The target was a DUF1059 domain-containing protein, possibly just one domain of it. Its site was a mostly helical surface on which hydrophobic side chains lay among charged ones. The binder was a nanobody (VHH).

Target sequence: MKTMTCKELGGQCDQELSAESWDEMVKVMTKHVMEKHPDVAKEMEKMHKQDPQKWGKEMKPKWNAAPDL

Starting binder sequence: ELQLVESGGGLVQAGGSLTVSCAASGRTFSDSNLAWSRQAPGKERELVAGIFDNGGTFYADTVKGRFTISRDNAKNTLYLQMNSLKPEDTAMYYCAAAGVDYRYGGNMRFYWGQGTQVTVSG

Predicted starting complex, target first:
């Protein structure tokens, strides 16, 4: 299990998010953003349409480097 | 891609009830989280209610006890039952979906419909 904050994943708050895999972390962050940061959701979808690889290429290495708890 | 189409909006008297619907088409979204938001003229869009893929729900304080969100996964349809409507509920109501695309190293995807107008008079 690894823990990252909303800010570390490109969001706007210090909420800690935990998951057992990267795919689960993406799901957890998605739920968090939809519930807590709808304006961030708009900006993330805009960024995705401009460059679909940007978010994943920047964030997955951070997950891979994060300490396993 | 996931497409969302809202329907069921209209004019209703204060104290009345209305149900708005959101039909999803395209890719399946059985694992999607769903929400309703609204935007009144001159105001910022606000989140009204959400229902997660596990069935958990949340509501804005301004609608608790009056609005009920539900989903029918067999029909790929999201509902918002609105009771005890007030003029302050007048807004364009937008369906939203959030899901994951595992391509490109993982991506959060967010989809919105075109909206359906709800007008509460009286």
């Amino acid at each position: 299990m690894k823990t990252m904050t909303c800010k570390e994943l490109g969001g706007q708050c210090d909420q800690e998010l935990s998951a057992e895999s990267w795919d689960e972390m993406v799901k957890v962050m998605t739920k968090h953003v939809m519930e807590k940061h709808p304006d961030v959701a708009k900006e993330m979808e805009k960024m995705h349409k401009q460059d679909p690889q940007k978010w994943g290429k920047e964030m997955k290495p951070k997950w891979n480097a994060a300490p396993d708890l | 891609e996931l497409q969302l189409v809202e329907s069921g909006g209209g004019l209703v008297q204060a104290g009345g009830s209305l149900t708005v619907s959101c039909a999803a088409s395209g890719r399946t979204f059985s694992d999607s989280n769903l929400a309703w938001s609204r935007q009144a003229p001159g105001k910022e869009r606000e989140l009204v209610a959400g229902i997660f893929d596990n069935g958990g729900t949340f509501y804005a304080d301004t609608v608790k006890g009056r609005f009920t969100i539900s989903r029918d996964n067999a029909k790929n349809t999201l509902y918002l039952q609105m009771n005890s409507l007030k003029p302050e509920d007048t807004a364009m109501y937008y369906c939203a979906a959030a899901g994951v695309d595992y391509r490109y190293g993982g991506n959060m995807r967010f989809y919105w419909g075109q909206g359906t107008q709800v007008t509460v008079s009286g």

All complexes were modelled, so both structures and binding outcomes are predictions rather than measurements. Residues are numbered sequentially along each chain, without an antibody numbering scheme.

At the start, the binder's CDR3 loop supplied most of the interface, touching target residues from W22 to W55. CDR1 and CDR2 met target K27, K31, M34 and E35, while framework W112 rested against target A41, K42 and E45. A script chose the substitutions, and each variant was built on and compared with the running best, which only an improvement replaced.

## Variant 1: N33L + G106P

Binder N33, in CDR1, lay against target K31 and M34, while CDR3 G106 only grazed target W22, V26, W55 and G56. The predicted binding verdict on N33L + G106P was an improvement, and both were carried forward.

L33 kept only M34, and P106 settled against target W22, D23 and V26. Binder W112 gained target M34, although binder D53 lost its salt bridge to target K27. Proline may have added surface and stiffened the loop, but neither substitution was tested alone.

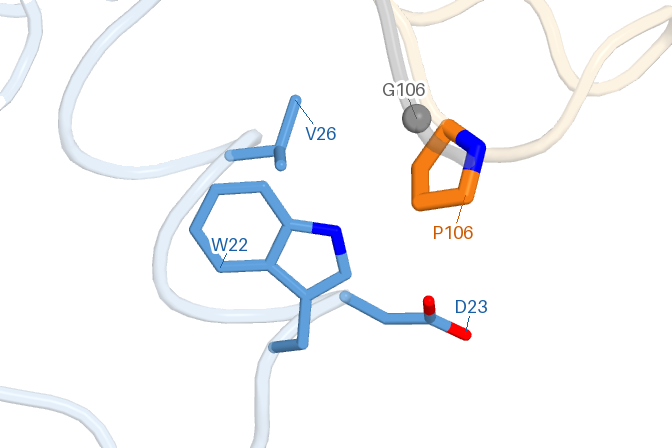
G106P beside target W22, D23 and V26, with the old residue gray, the new one orange and target residues blue. These views use one predicted model apiece and draw its polar contacts as dashes; the text counts only contacts that most of the models share.

## Variant 2: D31L + V100I + N107S

In CDR1, binder D31 formed a salt bridge with target K27; in CDR3, V100 touched target V26 and K27, and N107 touched target H48. With D31L + V100I + N107S, binding was expected to decrease relative to the running best.

L31 had no lasting contact, I100 kept the same partners, and S107 hydrogen-bonded to H48. Removing the charge at binder position 31 was a plausible cost, even though binder D53 regained its bridge to K27.

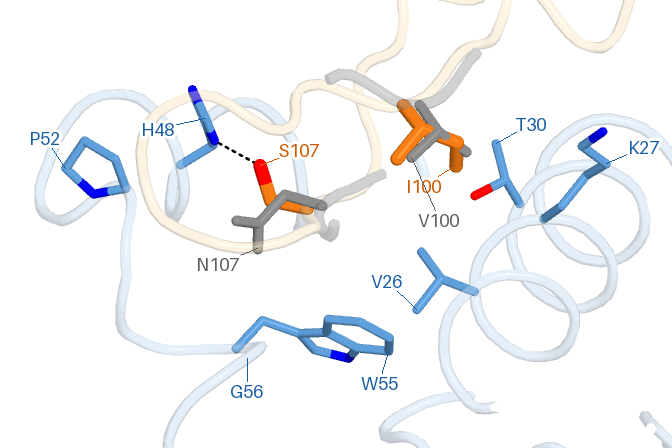
V100I and N107S among target V26, K27, H48 and P52.

## Variant 3: D31W + A98W + M108Q

Binder D31 paired with target K27. In CDR3, A98 touched target M34, and M108 sat among target M29, T30, M44 and W55. The D31W + A98W + M108Q variant was predicted to bind far worse.

It could not be placed reliably on the target. A lost salt bridge, crowding by tryptophan and a polar amide in a hydrophobic patch could each have contributed.

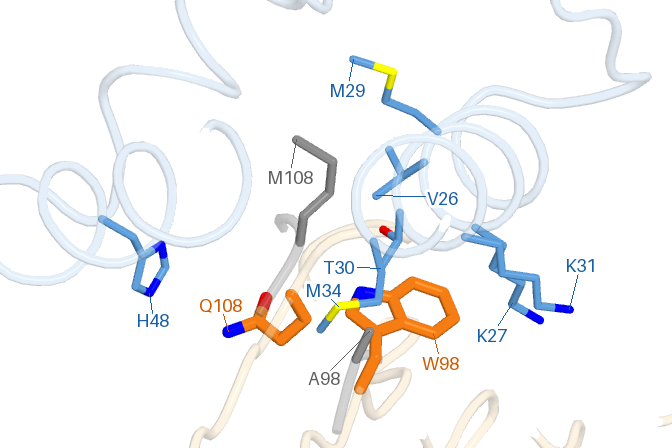
M108Q and A98W laid onto the earlier design's pose, near target M29, T30 and M34.

## Variant 4: F58V

Binder F58, in CDR2, leaned on target E35. Introduced into this binder, F58V was a predicted improvement for binding and joined the running best.

V58 hardly reached E35. Elsewhere, binder R45 met target P38, and binder Y102 and R109 gained hydrogen bonds to target D23 and H48 respectively, while two polar links to target E45 disappeared. The smaller side chain may have let the binder settle differently.

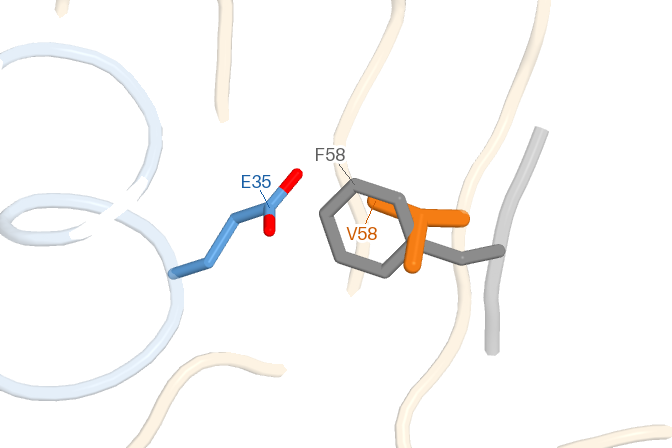
F58V next to target E35.

## Variant 5: G56S + G99T + N107T

Binder G56, in CDR2, had no stable target contact. In CDR3, G99 brushed target T30, and N107 hydrogen-bonded to the backbone of target P52. When G56S + G99T + N107T was introduced, the computed verdict for binding was essentially no change.

S56 stayed clear of the target, both threonines made only glancing contacts, and binder L33 and W112 lost target M34. The added hydroxyls apparently found nothing useful to pair with.

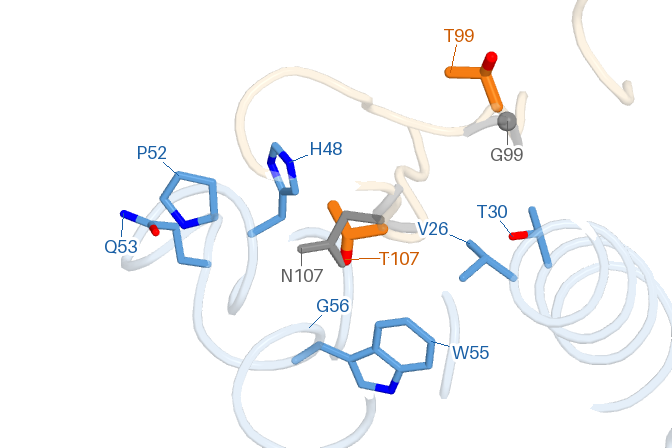
N107T and G99T near target T30, H48 and P52.

## Variant 6: R103P

Binder R103, in CDR3, only skimmed target H48. The verdict on R103P was that predicted binding worsened.

P103 made no persistent contact, so the contacts explain little. Proline may have restricted the backbone unfavorably at this point in the loop.

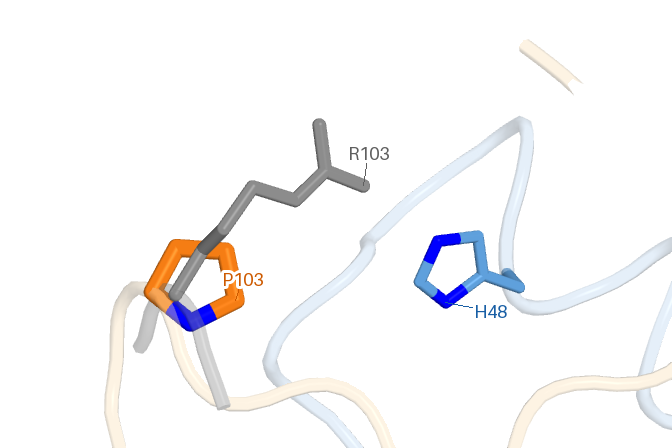
R103P near target H48.

## Variant 7: A98V + G99E

Binder A98 rested on target M34, and its CDR3 neighbor G99 grazed target T30. Once A98V + G99E was in place, binding was expected to fall far below that of the running best.

V98 touched both T30 and M34, while E99 scarcely met T30. These contacts do not account for the drop; crowding by valine or a poorly accommodated charge might.

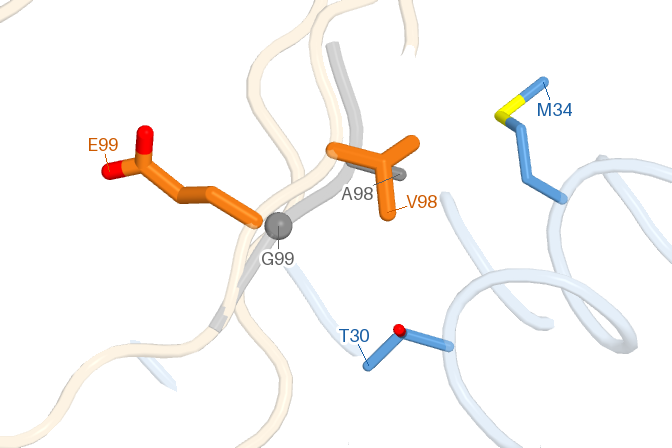
A98V and G99E beside target T30 and M34.

## Variant 8: F52W + G99L

Binder F52, in CDR2, lay along target K31, and G99 lightly touched target T30. The F52W + G99L variant bound the target worse in the prediction.

W52 spread across target K31, M34 and E35, but binder L33 and W112 lost M34, and L99 added little. The larger ring may have displaced useful packing, though the same losses were tolerated in variant 5 and leucine could also be responsible.

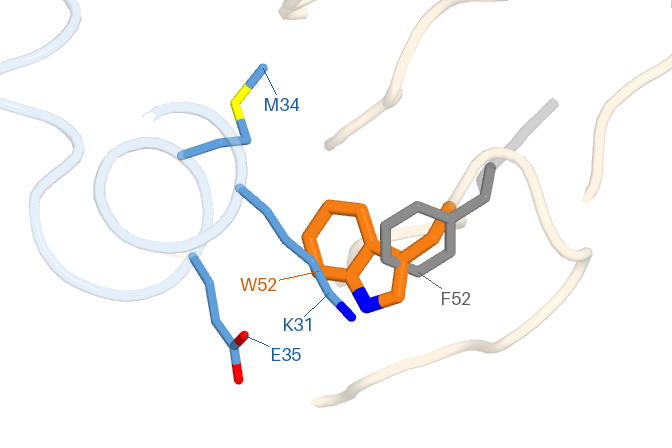
F52W with target K31, M34 and E35.

## Variant 9: N107H

Binder N107 held a hydrogen bond to the backbone of target P52. In this binder, N107H was a modelled setback for binding.

H107 lay against target H48 instead. Threonine had given up the same bond without evident cost in variant 5, so an awkward fit of the ring seems likelier than the missing bond alone.

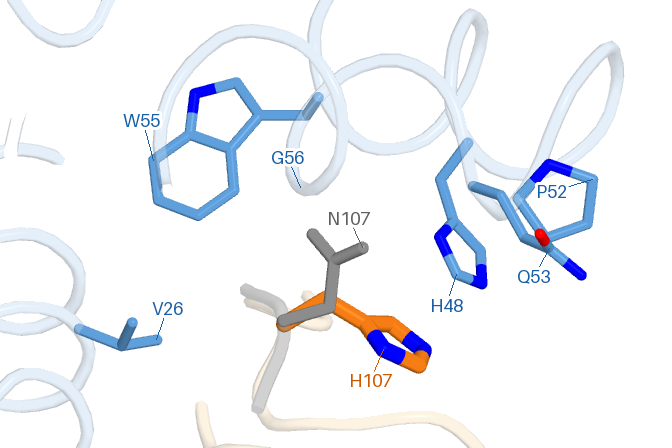
N107H among target H48, P52, Q53 and W55.

## Variant 10: F110Y

Binder F110, in CDR3, occupied a largely hydrophobic pocket formed by target T30, V33, M34, A41 and M44. With F110Y introduced, the predicted verdict for binding was severe impairment.

No dependable binding arrangement emerged. Tyrosine adds only a hydroxyl, which suggests that the pocket lacked either room or a hydrogen-bonding partner for it.

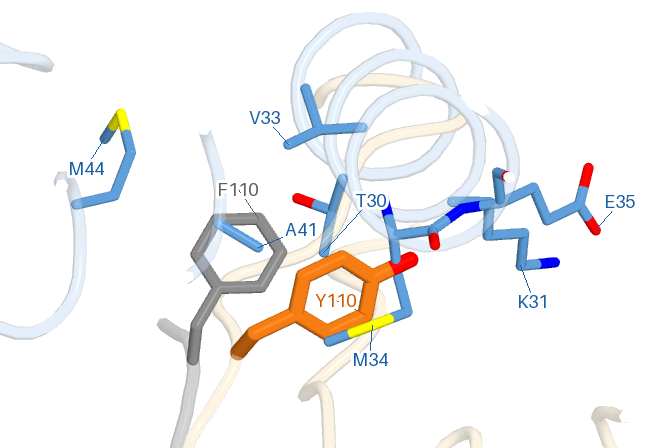
F110Y laid onto the earlier design's pose, among target T30, V33, M34, A41 and M44.

## Variant 11: F110M

The ring of binder F110 touched target M44 along with the rest of that pocket. For F110M, the computed binding verdict was much worse.

M110 kept target T30, V33, M34 and A41 but traded M44 for target E45. Hydrophobicity alone seemed insufficient, probably because a flexible chain filled the space less well than a flat, rigid ring.

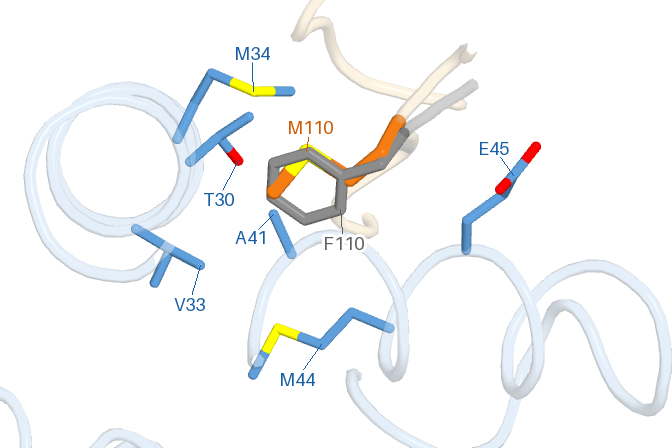
F110M among target T30, V33, M34, A41, M44 and E45.

## Variant 12: A97K + N107S + F110N

In the binder's CDR3, A97 brushed target M34, N107 bonded to the backbone of target P52, and F110 filled its pocket. With A97K + N107S + F110N, binding was expected to decrease sharply relative to the running best.

The binder's placement was uncertain. A small polar residue in the pocket is a likely cause, although the other two substitutions cannot be excluded.

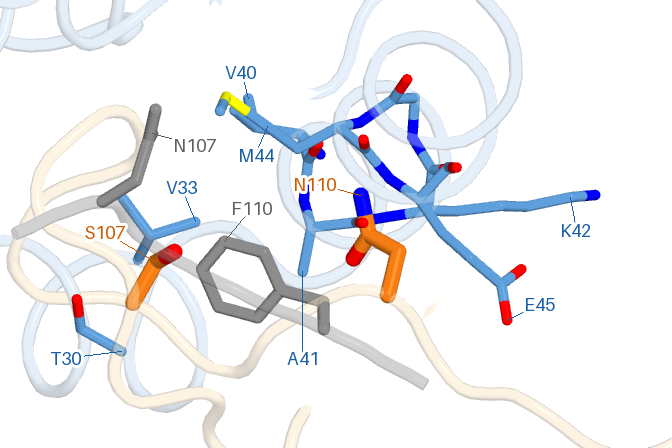
F110N and N107S laid onto the earlier design's pose, with target T30, V33, A41 and M44.

## Variant 13: Y111W

Binder Y111, in CDR3, made only faint contact with target E45. The Y111W variant was predicted to bind about as well as the running best.

W111 remained just as marginal. Binder N107 gained target Q53, while binder R109 lost its hydrogen bond to target H48. The position probably lay too far to the edge for a larger ring to matter.

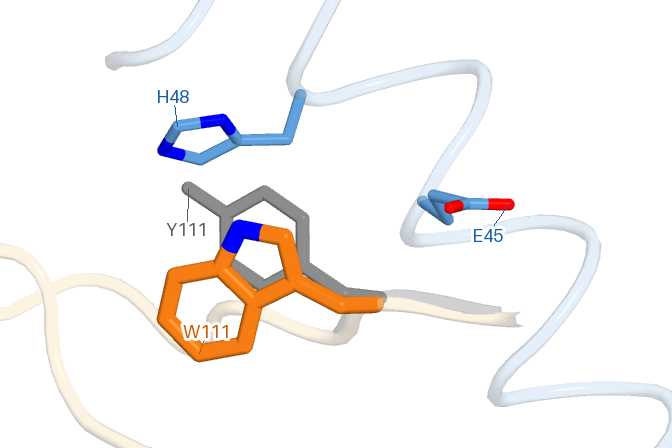
Y111W near target E45 and H48.

## Variant 14: G99T + N107T

Binder G99 skimmed target T30, and N107 hydrogen-bonded to the backbone of target P52. Introduced together, G99T + N107T was neutral for predicted binding.

Both threonines again touched the target only lightly, and binder L33 and W112 lost target M34. The match with variant 5 suggests that G56S had made little difference there.

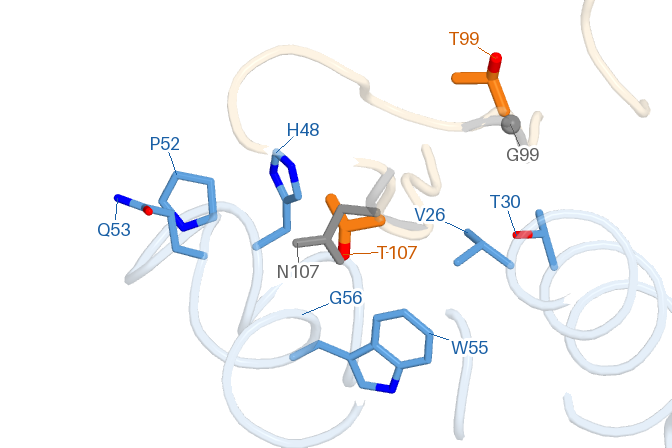
N107T and G99T with target V26, T30, P52 and W55.

## Variant 15: F52Y + R109G

Binder F52 touched target K31, while CDR3 R109 both lay against target H48 and hydrogen-bonded to it. When F52Y + R109G was introduced, the modelled verdict for binding was a large impairment.

Y52 kept K31, but G109 hardly reached H48. Losing the arginine's contacts, and perhaps loosening the loop with glycine, is the likelier explanation, though it was not isolated.

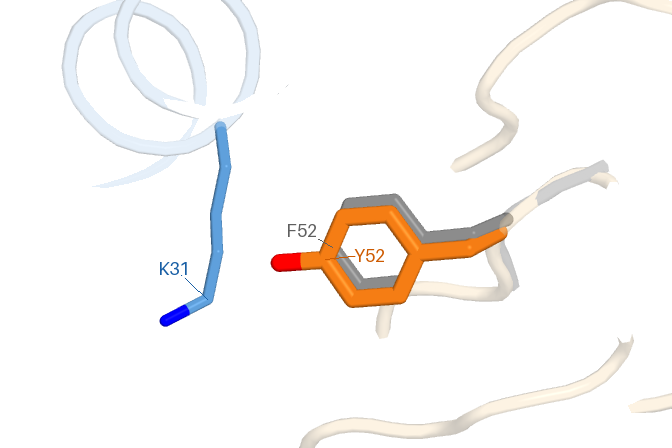
F52Y beside target K31, with the old binder laid onto the new pose.

## Variant 16: F52Q + D101Y

Binder F52 rested on target K31, and CDR3 D101 grazed target H48. The verdict on F52Q + D101Y was that predicted binding held steady.

Q52 retained K31, Y101 lay against target H48 and P52, and binder V58 gained target E35. Binder position 52 apparently did not need an aromatic ring, unless a gain from the tyrosine masked a loss.

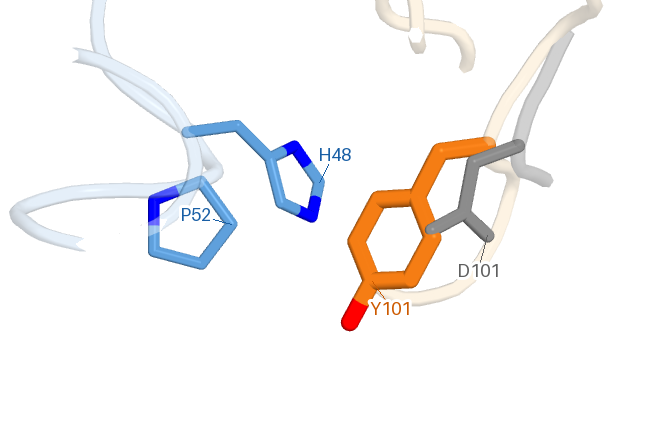
D101Y beside target H48 and P52.

## Variant 17: F110W

Binder F110 sat between target T30, V33, M34, A41 and M44. Once F110W was made, binding was expected to drop far below that of the running best.

The model gave no trustworthy placement. Tryptophan is aromatic too, but its double ring was probably too large for the pocket.

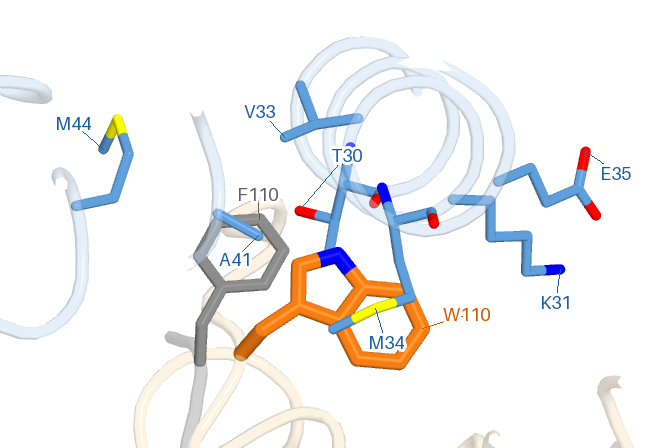
F110W laid onto the earlier design's pose, among target T30, V33, M34, A41 and M44.

## Variant 18: L33Y + F52E + M108P

Binder L33 touched target M34, F52 touched target K31, and M108 lay among target M29, T30, M44 and W55. The L33Y + F52E + M108P variant was predicted to bind better and became the running best.

Y33 spanned target K31, M34 and E35 and hydrogen-bonded to E35. E52 added a salt bridge to K31, P108 exchanged M29 for target V26, and binder N107 gained target Q53. Better polar pairing and a stiffer CDR3 may both have helped, but the credit cannot be divided.

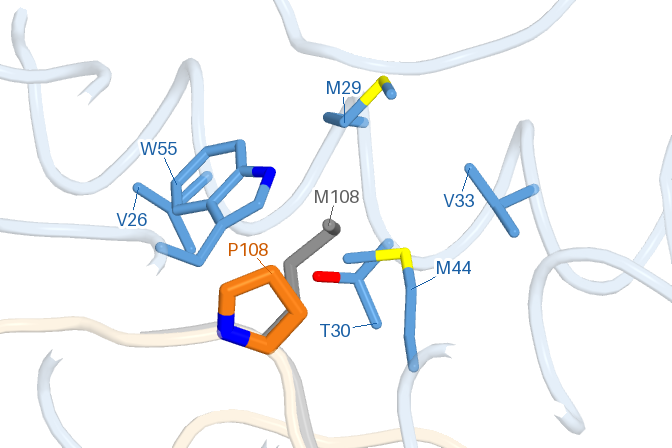
M108P among target V26, M29, T30, M44 and W55.

## Variant 19: F110E

Binder F110 still contacted target T30, V33, M34, A41 and M44. Introduced into this binder, F110E was a major setback for predicted binding.

No reliable complex was obtained. Burying a carboxylate among mostly nonpolar residues would probably strip away its water with little in return.

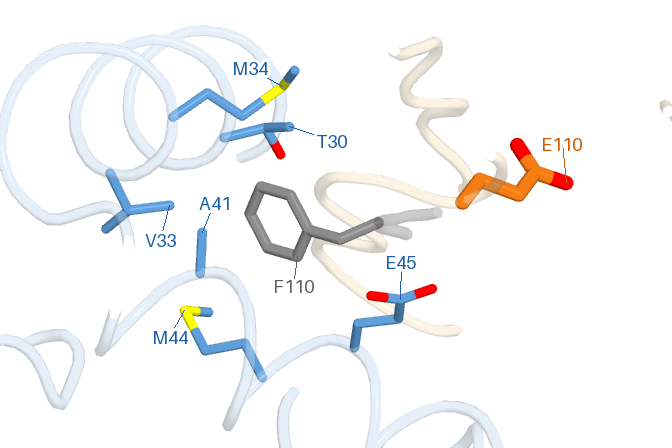
F110E with target T30, V33, M34, A41, M44 and E45.

## The overall best and what the target wants

Variant 18 was the overall best, with far better predicted binding than the start and a confidently modelled interface. Relative to the starting binder, it carried N33Y + F52E + F58V + G106P + M108P.

Final binder sequence: ELQLVESGGGLVQAGGSLTVSCAASGRTFSDSYLAWSRQAPGKERELVAGIEDNGGTVYADTVKGRFTISRDNAKNTLYLQMNSLKPEDTAMYYCAAAGVDYRYGPNPRFYWGQGTQVTVSG

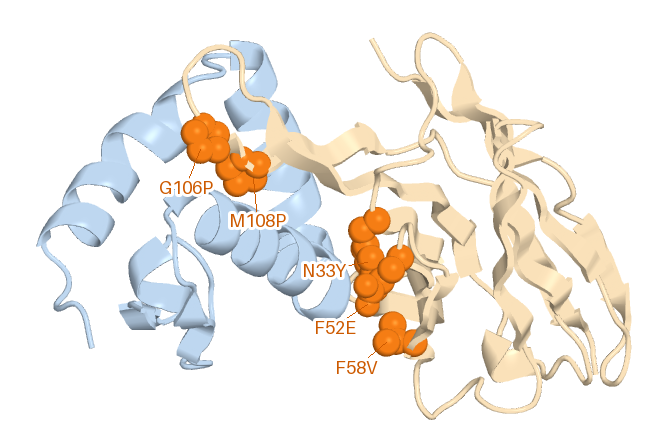
The whole final complex, with the target pale blue, the binder pale orange and side chains that differ from the start as orange spheres.

The predictions most clearly favored phenylalanine at binder position 110, in the pocket around target V33, M34, A41 and M44. Nearby in CDR3, they favored designs with a small A98 against target M34, R109 against target H48, and prolines at 106 and 108 on the patch around target W22, V26 and W55. Outside that loop, they favored a small V58, with Y33 hydrogen-bonding to target E35 and an acidic E52 facing target K31. Apart from F110 and V58, these preferences came from combined substitutions and are less certain.

The predictions argued against making binder F110 larger, more flexible or more polar, and against proline at binder position 103 or histidine at 107. Variants that enlarged binder A98 or removed R109 were also predicted to bind far worse. Overall, they favored close fit and matched polar partners over added bulk.